# Nanobody substitutions against a Marinobacter DUF2384 protein

The target was a DUF2384 domain-containing protein from Marinobacter.

Target sequence: MATPEESLSVLREKASHEALEMFNGNQDDADRWWNNPVLGLGHKTPVECMETREGIDRVRTLIARLEHGILI

Starting nanobody, numbered sequentially: EVQLVESGGGLVQPGGSLRLSCAASGFTEDPELMSWVRQAPGKGLEWIGRIIGPDITNYNPSLKSLVTISRDNSKNTLYLQMNSLRAEDTATYYCATLEINDNGEIVRYYWGQGTTVTVSS

Predicted structure:
Amino acid sequence: MATPEESLSVLREKASHEALEMFNGNQDDADRWWNNPVLGLGHKTPVECMETREGIDRVRTLIARLEHGILI
Amino acid sequence: EVQLVESGGGLVQPGGSLRLSCAASGFTEDPELMSWVRQAPGKGLEWIGRIIGPDITNYNPSLKSLVTISRDNSKNTLYLQMNSLRAEDTATYYCATLEINDNGEIVRYYWGQGTTVTVSS
Repeated sequence: MATPEESLSVLREKASHEALEMFNGNQDDADRWWNNPVLGLGHKTPVECMETREGIDRVRTLIARLEHGILI
Repeated sequence: EVQLVESGGGLVQPGGSLRLSCAASGFTEDPELMSWVRQAPGKGLEWIGRIIGPDITNYNPSLKSLVTISRDNSKNTLYLQMNSLRAEDTATYYCATLEINDNGEIVRYYWGQGTTVTVSS
């Protein structure tokens, strides 16, 4: 009875926190990112991807790639 | 063929300002992320900041008050505005991007050839 919905809620919170960190705590910038189509998600918005574990994993992976992809 | 070409570098006096440009061409889709990076003589690469999408910017905290990144909505041109320049800002400045496919995988990295900024004291 590990519920996928409860697990999804935890994963959504992690993704939300990770996106906010990508924007240095600027929630308005993070919100704009969440709601605009993204090439790395097949032109879906990040918000559209939050309905499944696979979608959330894609978003979290993309955030990690954007954080590390050019330098560091 | 994809190209990134930086321009706008040159000699500037301490306290001066300079705007660098990065012209991007050959992309099928606008890049999700574009970045500015610099390398001072004899030093490693230092990340300056990036733009995600058309106008969402994120900066190296140590440079945040000195730089502004913007993008021209009508062109694939990235700008770096620098203010209050000092000798330690002397460096070669690069723009860079990465190509991400629709599965979110990095396919390729693109770097420009760089433009040199010299701040003379």

All structures and binding outcomes described here were predicted computationally, not measured.

## Asp102Glu

This substitution lengthened an acidic side chain in CDR3. The contacts of Asp102 were unknown, because the starting design could not be placed reliably on the target. The variant brought neither gain nor loss in predicted binding and was not kept. Glu102 lay against target Gly42 and hydrogen-bonded through its backbone to target Gly42 and Arg58, apparently without net benefit.

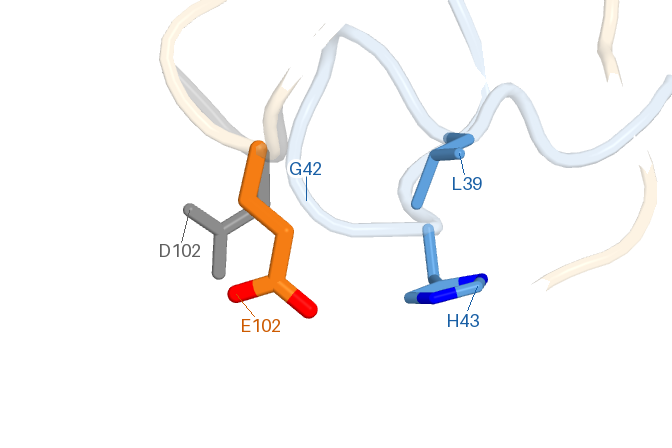
Asp102Glu, with the old side chain in gray, the new one in orange, and target Leu39, Gly42 and His43 in blue. Each close-up shows one of several predicted models, with close polar atoms joined by dashes; the text counts only contacts that most of the models share.

## Ile56Leu + Gly104Asn + Tyr109Phe

This mutant altered Ile56 in CDR2 and Gly104 and Tyr109 in CDR3, none of which had assignable contacts. When placed in the best design so far, the substitutions shifted predicted binding unfavorably. The mutant also lacked a dependable pose, leaving the cause unresolved.

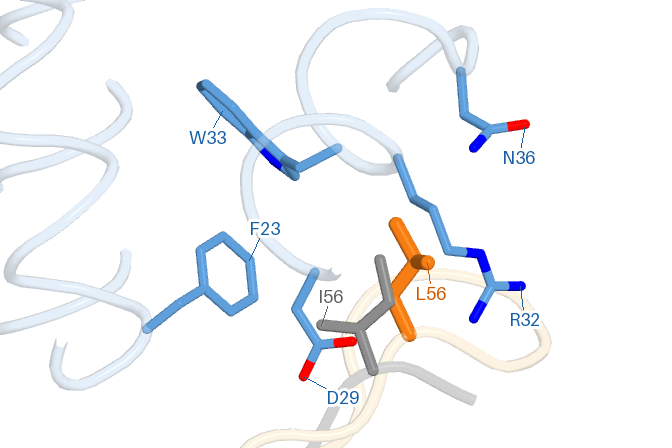
Ile56Leu with target Phe23, Asp29, Arg32, Trp33 and Asn36.

## Arg50Lys

Arg50 in CDR2, its partners undefined, became lysine, which kept the positive charge. Model output showed essentially unaltered binding. The binding mode remained uncertain, and arginine was retained.

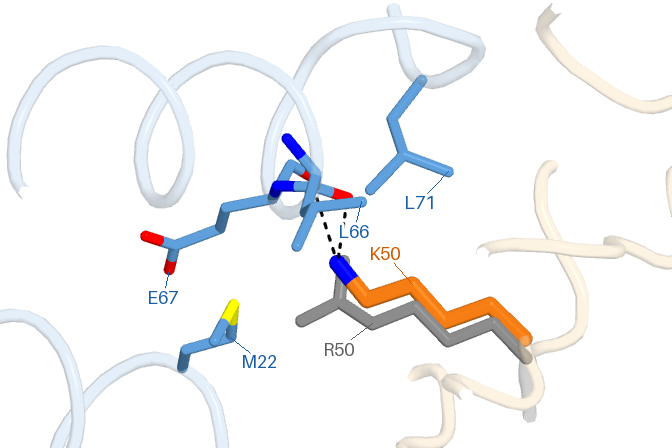
Arg50Lys with target Met22, Leu66, Glu67 and Leu71.

## Ile52Leu

Ile52 in CDR2, also without defined contacts, was exchanged for its isomer. The variant was predicted to bind about equally well and was set aside. Leu52 rested on target Met22, Phe23, Trp33 and Leu66, a hydrophobic patch that probably suited either isomer.

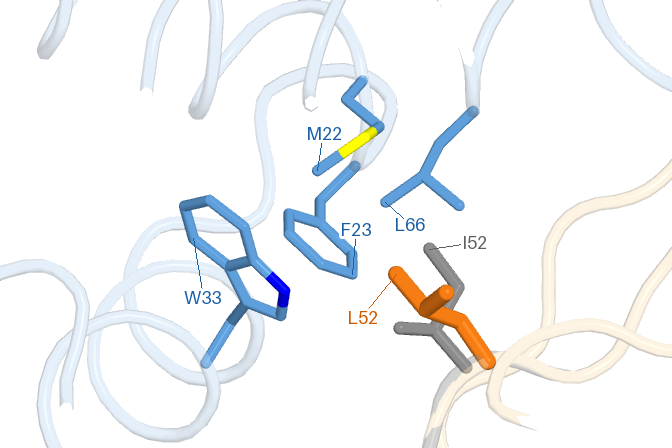
Ile52Leu with target Met22, Phe23, Trp33 and Leu66.

## Asn58Tyr

Asn58 in CDR2, whose contacts were unknown, became a large aromatic residue. In the best design so far, this shifted computed binding unfavorably. No reliable pose emerged to explain the decline.

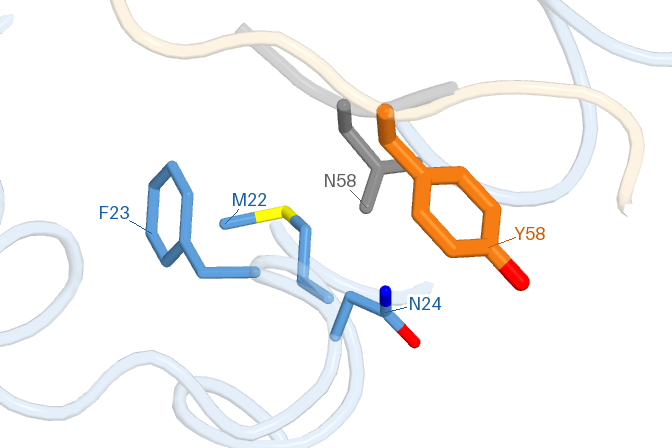
Asn58Tyr with target Met22, Phe23 and Asn24.

## Asn58Thr

The same asparagine became a small, β-branched threonine. The model indicated improved binding, and this mutant became the best design so far. The nanobody now adopted a defined pose, with Thr58 against target Phe23. Threonine's methyl group may have suited that ring better than a polar amide or a bulky tyrosine.

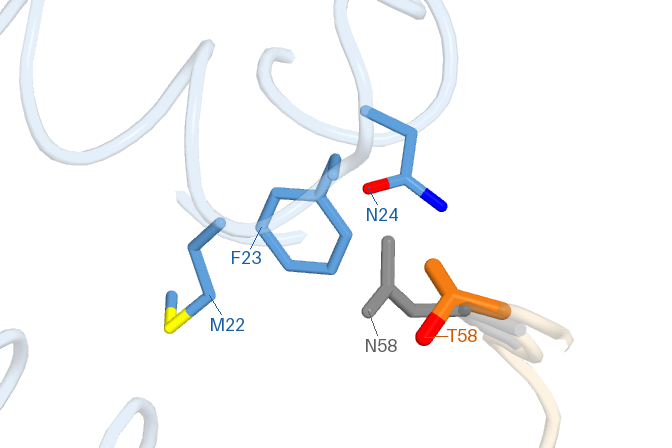
Asn58Thr with target Met22, Phe23 and Asn24.

## Leu33Ile + Ile106Leu

Leu33 in CDR1 had contacted target Leu66, and Ile106 in CDR3 had lain against target Arg65. The variant was dropped, with far worse predicted binding. It could no longer be positioned confidently. Both swaps preserved hydrophobicity, so side-chain shape probably mattered at one or both sites.

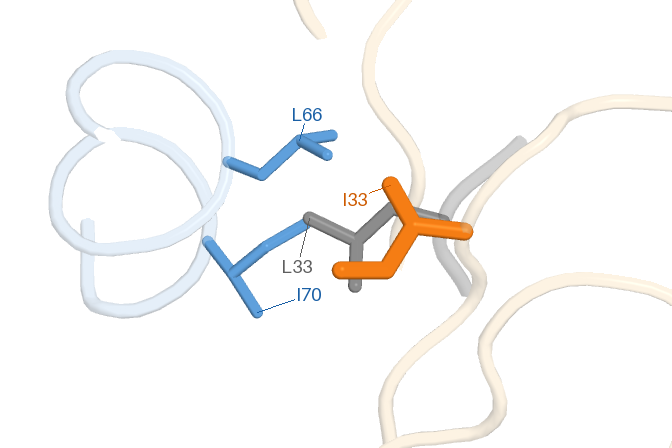
Leu33Ile with target Leu66 and Ile70.

## Ile52Trp + Thr97Ile + Asp102His

Ile52 had contacted target Met22 and Phe23. In CDR3, Thr97 had grazed target Ile70, and Asp102 had shared a backbone hydrogen bond with target Gly42. Together, the substitutions left predicted binding about where it was and were not adopted.

Trp52 additionally reached target Leu66, Ile97 had no persistent partner, and the His102 backbone bonded to both Gly42 and Arg58 of the target. Binder Tyr109 gained a hydrogen bond to target Gly69, but binder Glu29, Leu33 and Arg50 lost contacts with target Leu39, Leu66 and Met22, respectively. These gains and losses may have cancelled.

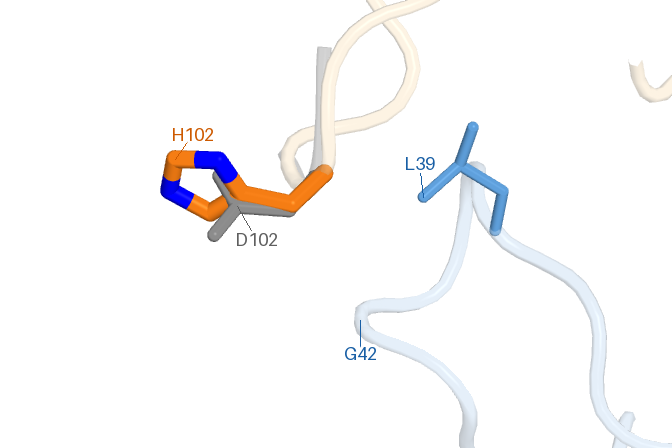
Asp102His with target Leu39 and Gly42.

## Thr28Pro + Glu105Asp

Thr28 in CDR1 had made no lasting contact, while Glu105 in CDR3 had brushed target Arg65. Modelled binding was essentially unaltered, and neither substitution was kept. Pro28 likewise lacked a steady partner, whereas Asp105 formed a salt bridge with target Arg65. The cost of desolvating both charges may have offset their attraction.

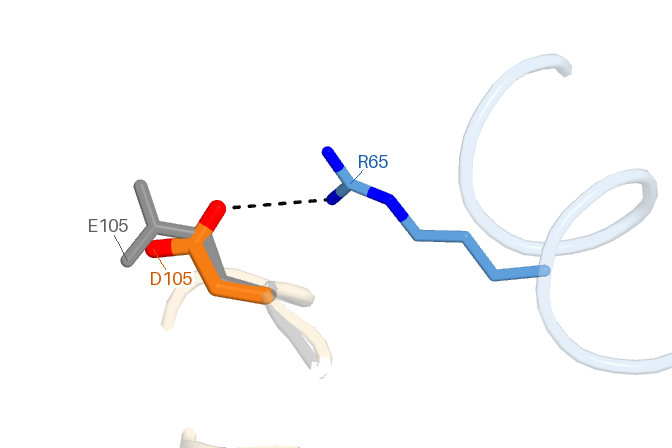
Glu105Asp with target Arg65.

## Glu105Pro

Glu105, in marginal contact with target Arg65, was next replaced by proline. The variant was predicted to bind far worse and was discarded. No trustworthy pose remained. Since the glutamate had made so little contact, proline's restricted backbone and missing amide hydrogen plausibly distorted CDR3.

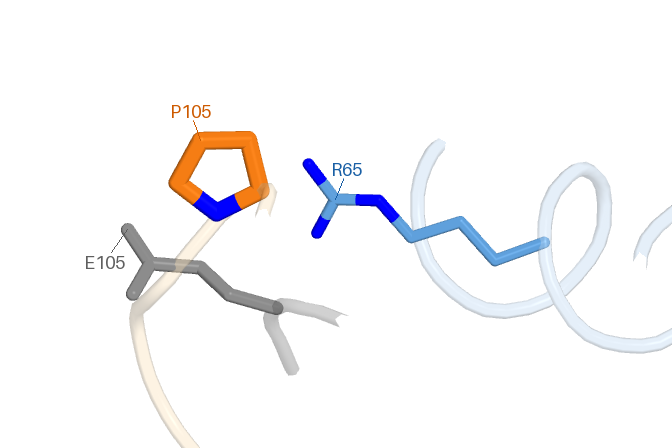
Glu105Pro, laid onto the earlier design's pose, with target Arg65.

## Ile56Tyr + Asn103Phe

Ile56 had nestled against target Phe23, Asp29 and Arg32, while Asn103 in CDR3 had skimmed target Gly40 and Arg58. Placed in the best design so far, the two aromatic residues sharply worsened predicted binding. The pose became uncertain. Crowding at position 56 was a possible cause, although neither substitution was tested alone.

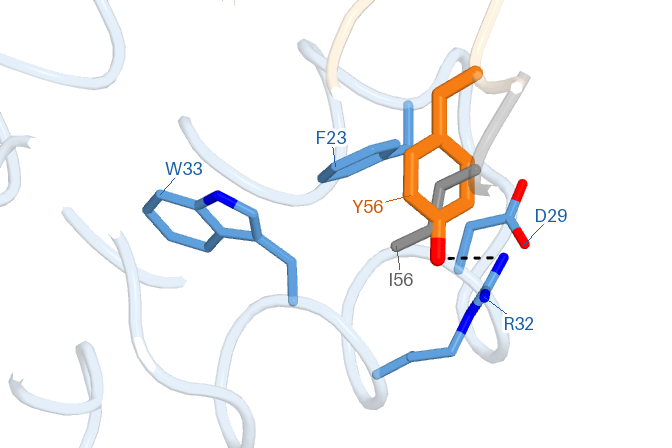
Ile56Tyr with target Phe23, Asp29, Arg32 and Trp33.

## Asp30Tyr

Asp30 in CDR1 had only lightly touched target Leu39. With tyrosine there, the model returned similar binding, so aspartate stayed. Tyr30 found no stable partner, although binder Glu32 gained contact with target Val38. Position 30 appeared peripheral to the interface.

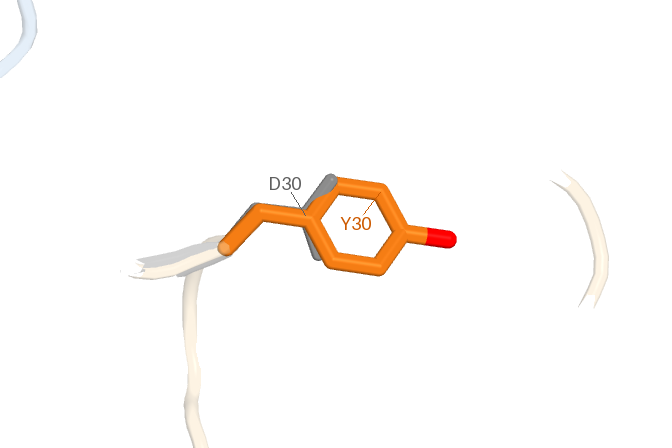
Asp30Tyr, with no target residue near enough to draw.

## Ile52Val

Ile52, which lay on target Met22 and Phe23, was shortened by one carbon. The variant showed no clear predicted gain or loss and was not retained. Val52 kept only the contact with target Phe23, which every residue tried here had made, suggesting that hydrophobic character mattered more than size.

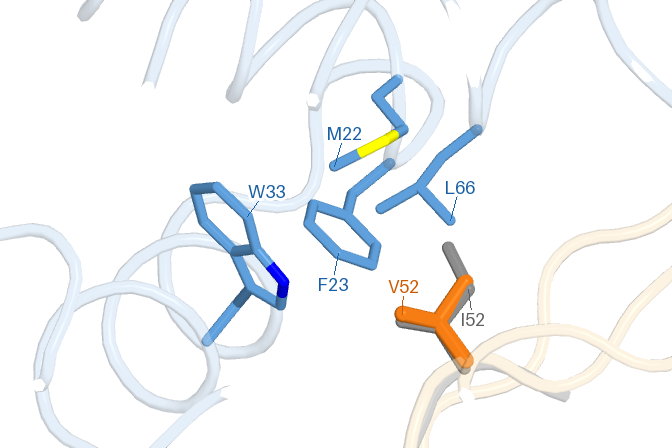
Ile52Val with target Met22, Phe23, Trp33 and Leu66.

## Asn101Pro

Asn101 in CDR3 had made glancing contact with target Leu39 and Gly40. Proline, when placed there, shifted computed binding unfavorably and was rejected. The mutant had no well-defined pose. Proline may have disturbed the adjacent backbone pairing between binder Asp102 and target Gly42.

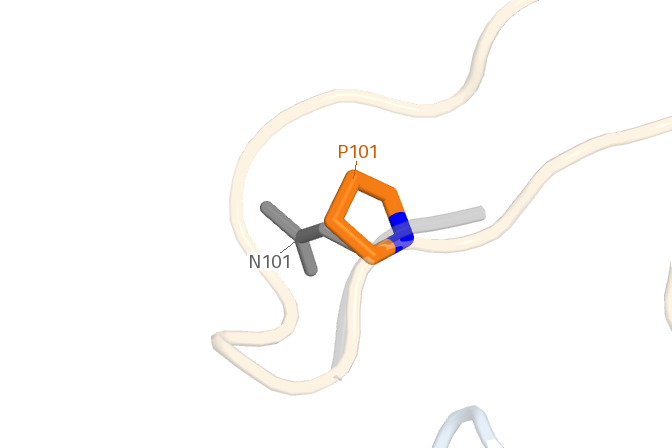
Asn101Pro, with no target residue near enough to draw.

## Gly53Asn + Thr58Ile + Asp102Glu

Gly53 in CDR2 had lacked a steady partner, Thr58 had contacted target Phe23, and Asp102 had paired with the backbone of target Gly42. Model output showed greatly improved binding, and all three substitutions were carried forward.

Asn53 grazed target Trp33 and Asn36, and Ile58 stayed on target Phe23. Glu102 kept the backbone pairing, contacted target Leu39, and hydrogen-bonded to target His43 and, through its backbone, target Arg58. Binder Pro54 engaged target Arg32 and Asn36, and binder Tyr109 bonded to the backbone of target Gly69. Binder Arg50 lost its hydrogen bond to target Met22 and its salt bridge with target Glu67.

Greater hydrophobicity at position 58 and longer reach at 102 may both have helped. No single substitution could be credited, however, and Asp102Glu alone had been neutral in the starting design.

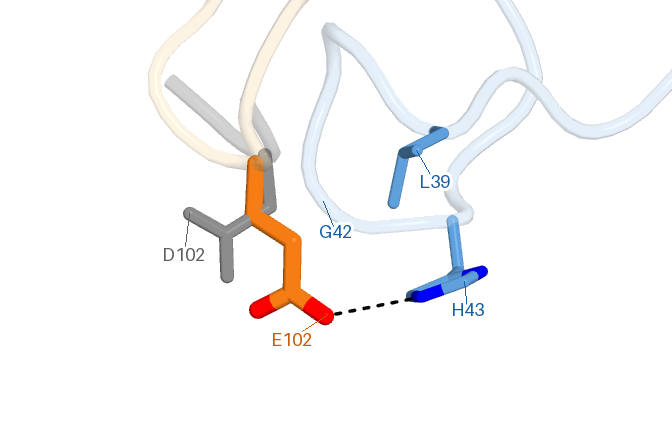
Asp102Glu with target Leu39, Gly42 and His43.

## Ser35Glu + Ile58Val

Ser35 in CDR1 had rested against target Ile70, and Ile58 against target Phe23. The variant was predicted to bind better and became the best design so far.

Glu35 hydrogen-bonded to the backbone of target Ile70, while Val58 remained on target Phe23. Framework Trp111 gained packing against target Ile70 and Leu71, as binder Leu33, Trp47 and Tyr109 lost contacts with target Ile70, Leu71 and Gly69, respectively. The longer glutamate may have helped reseat the target's C-terminal tail, although its effect was not separated from that of valine.

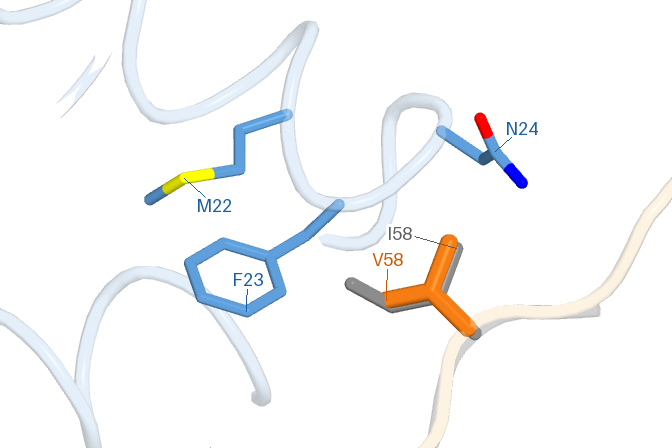
Ile58Val with target Met22, Phe23 and Asn24.

## Ile106Tyr

Ile106 had packed alongside target Arg65. Introduced into the best design so far, tyrosine weakened predicted binding and was not kept. Tyr106 preserved that packing and added a hydrogen bond to the same arginine's backbone, so the contacts did not explain the decline.

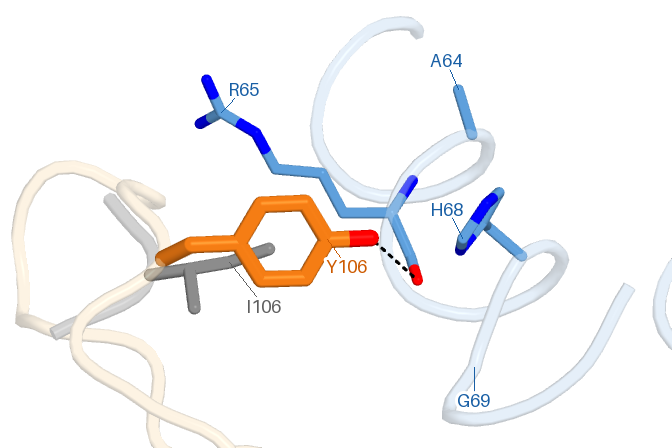
Ile106Tyr with target Ala64, Arg65, His68 and Gly69.

## Ser35Glu + Gly53Asn + Asn58Val + Asp102Glu

The best design overall carried these four substitutions. It had a confidently modelled interface and far better predicted binding than the start.

Final sequence: EVQLVESGGGLVQPGGSLRLSCAASGFTEDPELMEWVRQAPGKGLEWIGRIINPDITVYNPSLKSLVTISRDNSKNTLYLQMNSLRAEDTATYYCATLEINENGEIVRYYWGQGTTVTVSS

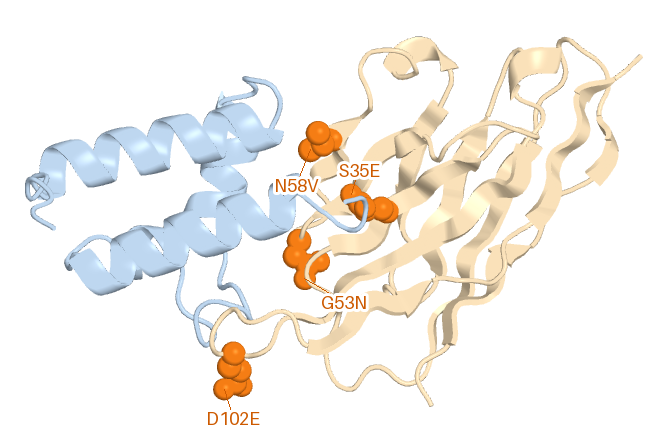
The final complex, with the target in pale blue, the binder in pale orange and side chains differing from the start as orange spheres.

The predictions favored hydrophobic CDR2 residues at positions 52, 56 and 58 around target Phe23. Position 58 did best with compact, β-branched side chains, whereas 52 tolerated several sizes. In CDR3, the favored design paired the backbones of Glu102 and Gly104 with target Gly42 and Gly40, with the glutamate also reaching target His43. Aliphatic binder residues Leu33, Ile100 and Ile106 covered the target helix at Leu66, Leu62 and Arg65. The target's tail, Ile70 and Leu71, was held by a hydrogen bond from binder Glu35 and by nonpolar packing from binder Val37, Leu45, Ala96, Tyr109 and Trp111.

The predictions disfavored proline at binder positions 101 and 105 and tyrosine at 58 and 106. Combinations that altered binder Leu33, Ile56 or Gly104 also fared worse, which argued for preserving those residues, although none was examined in isolation.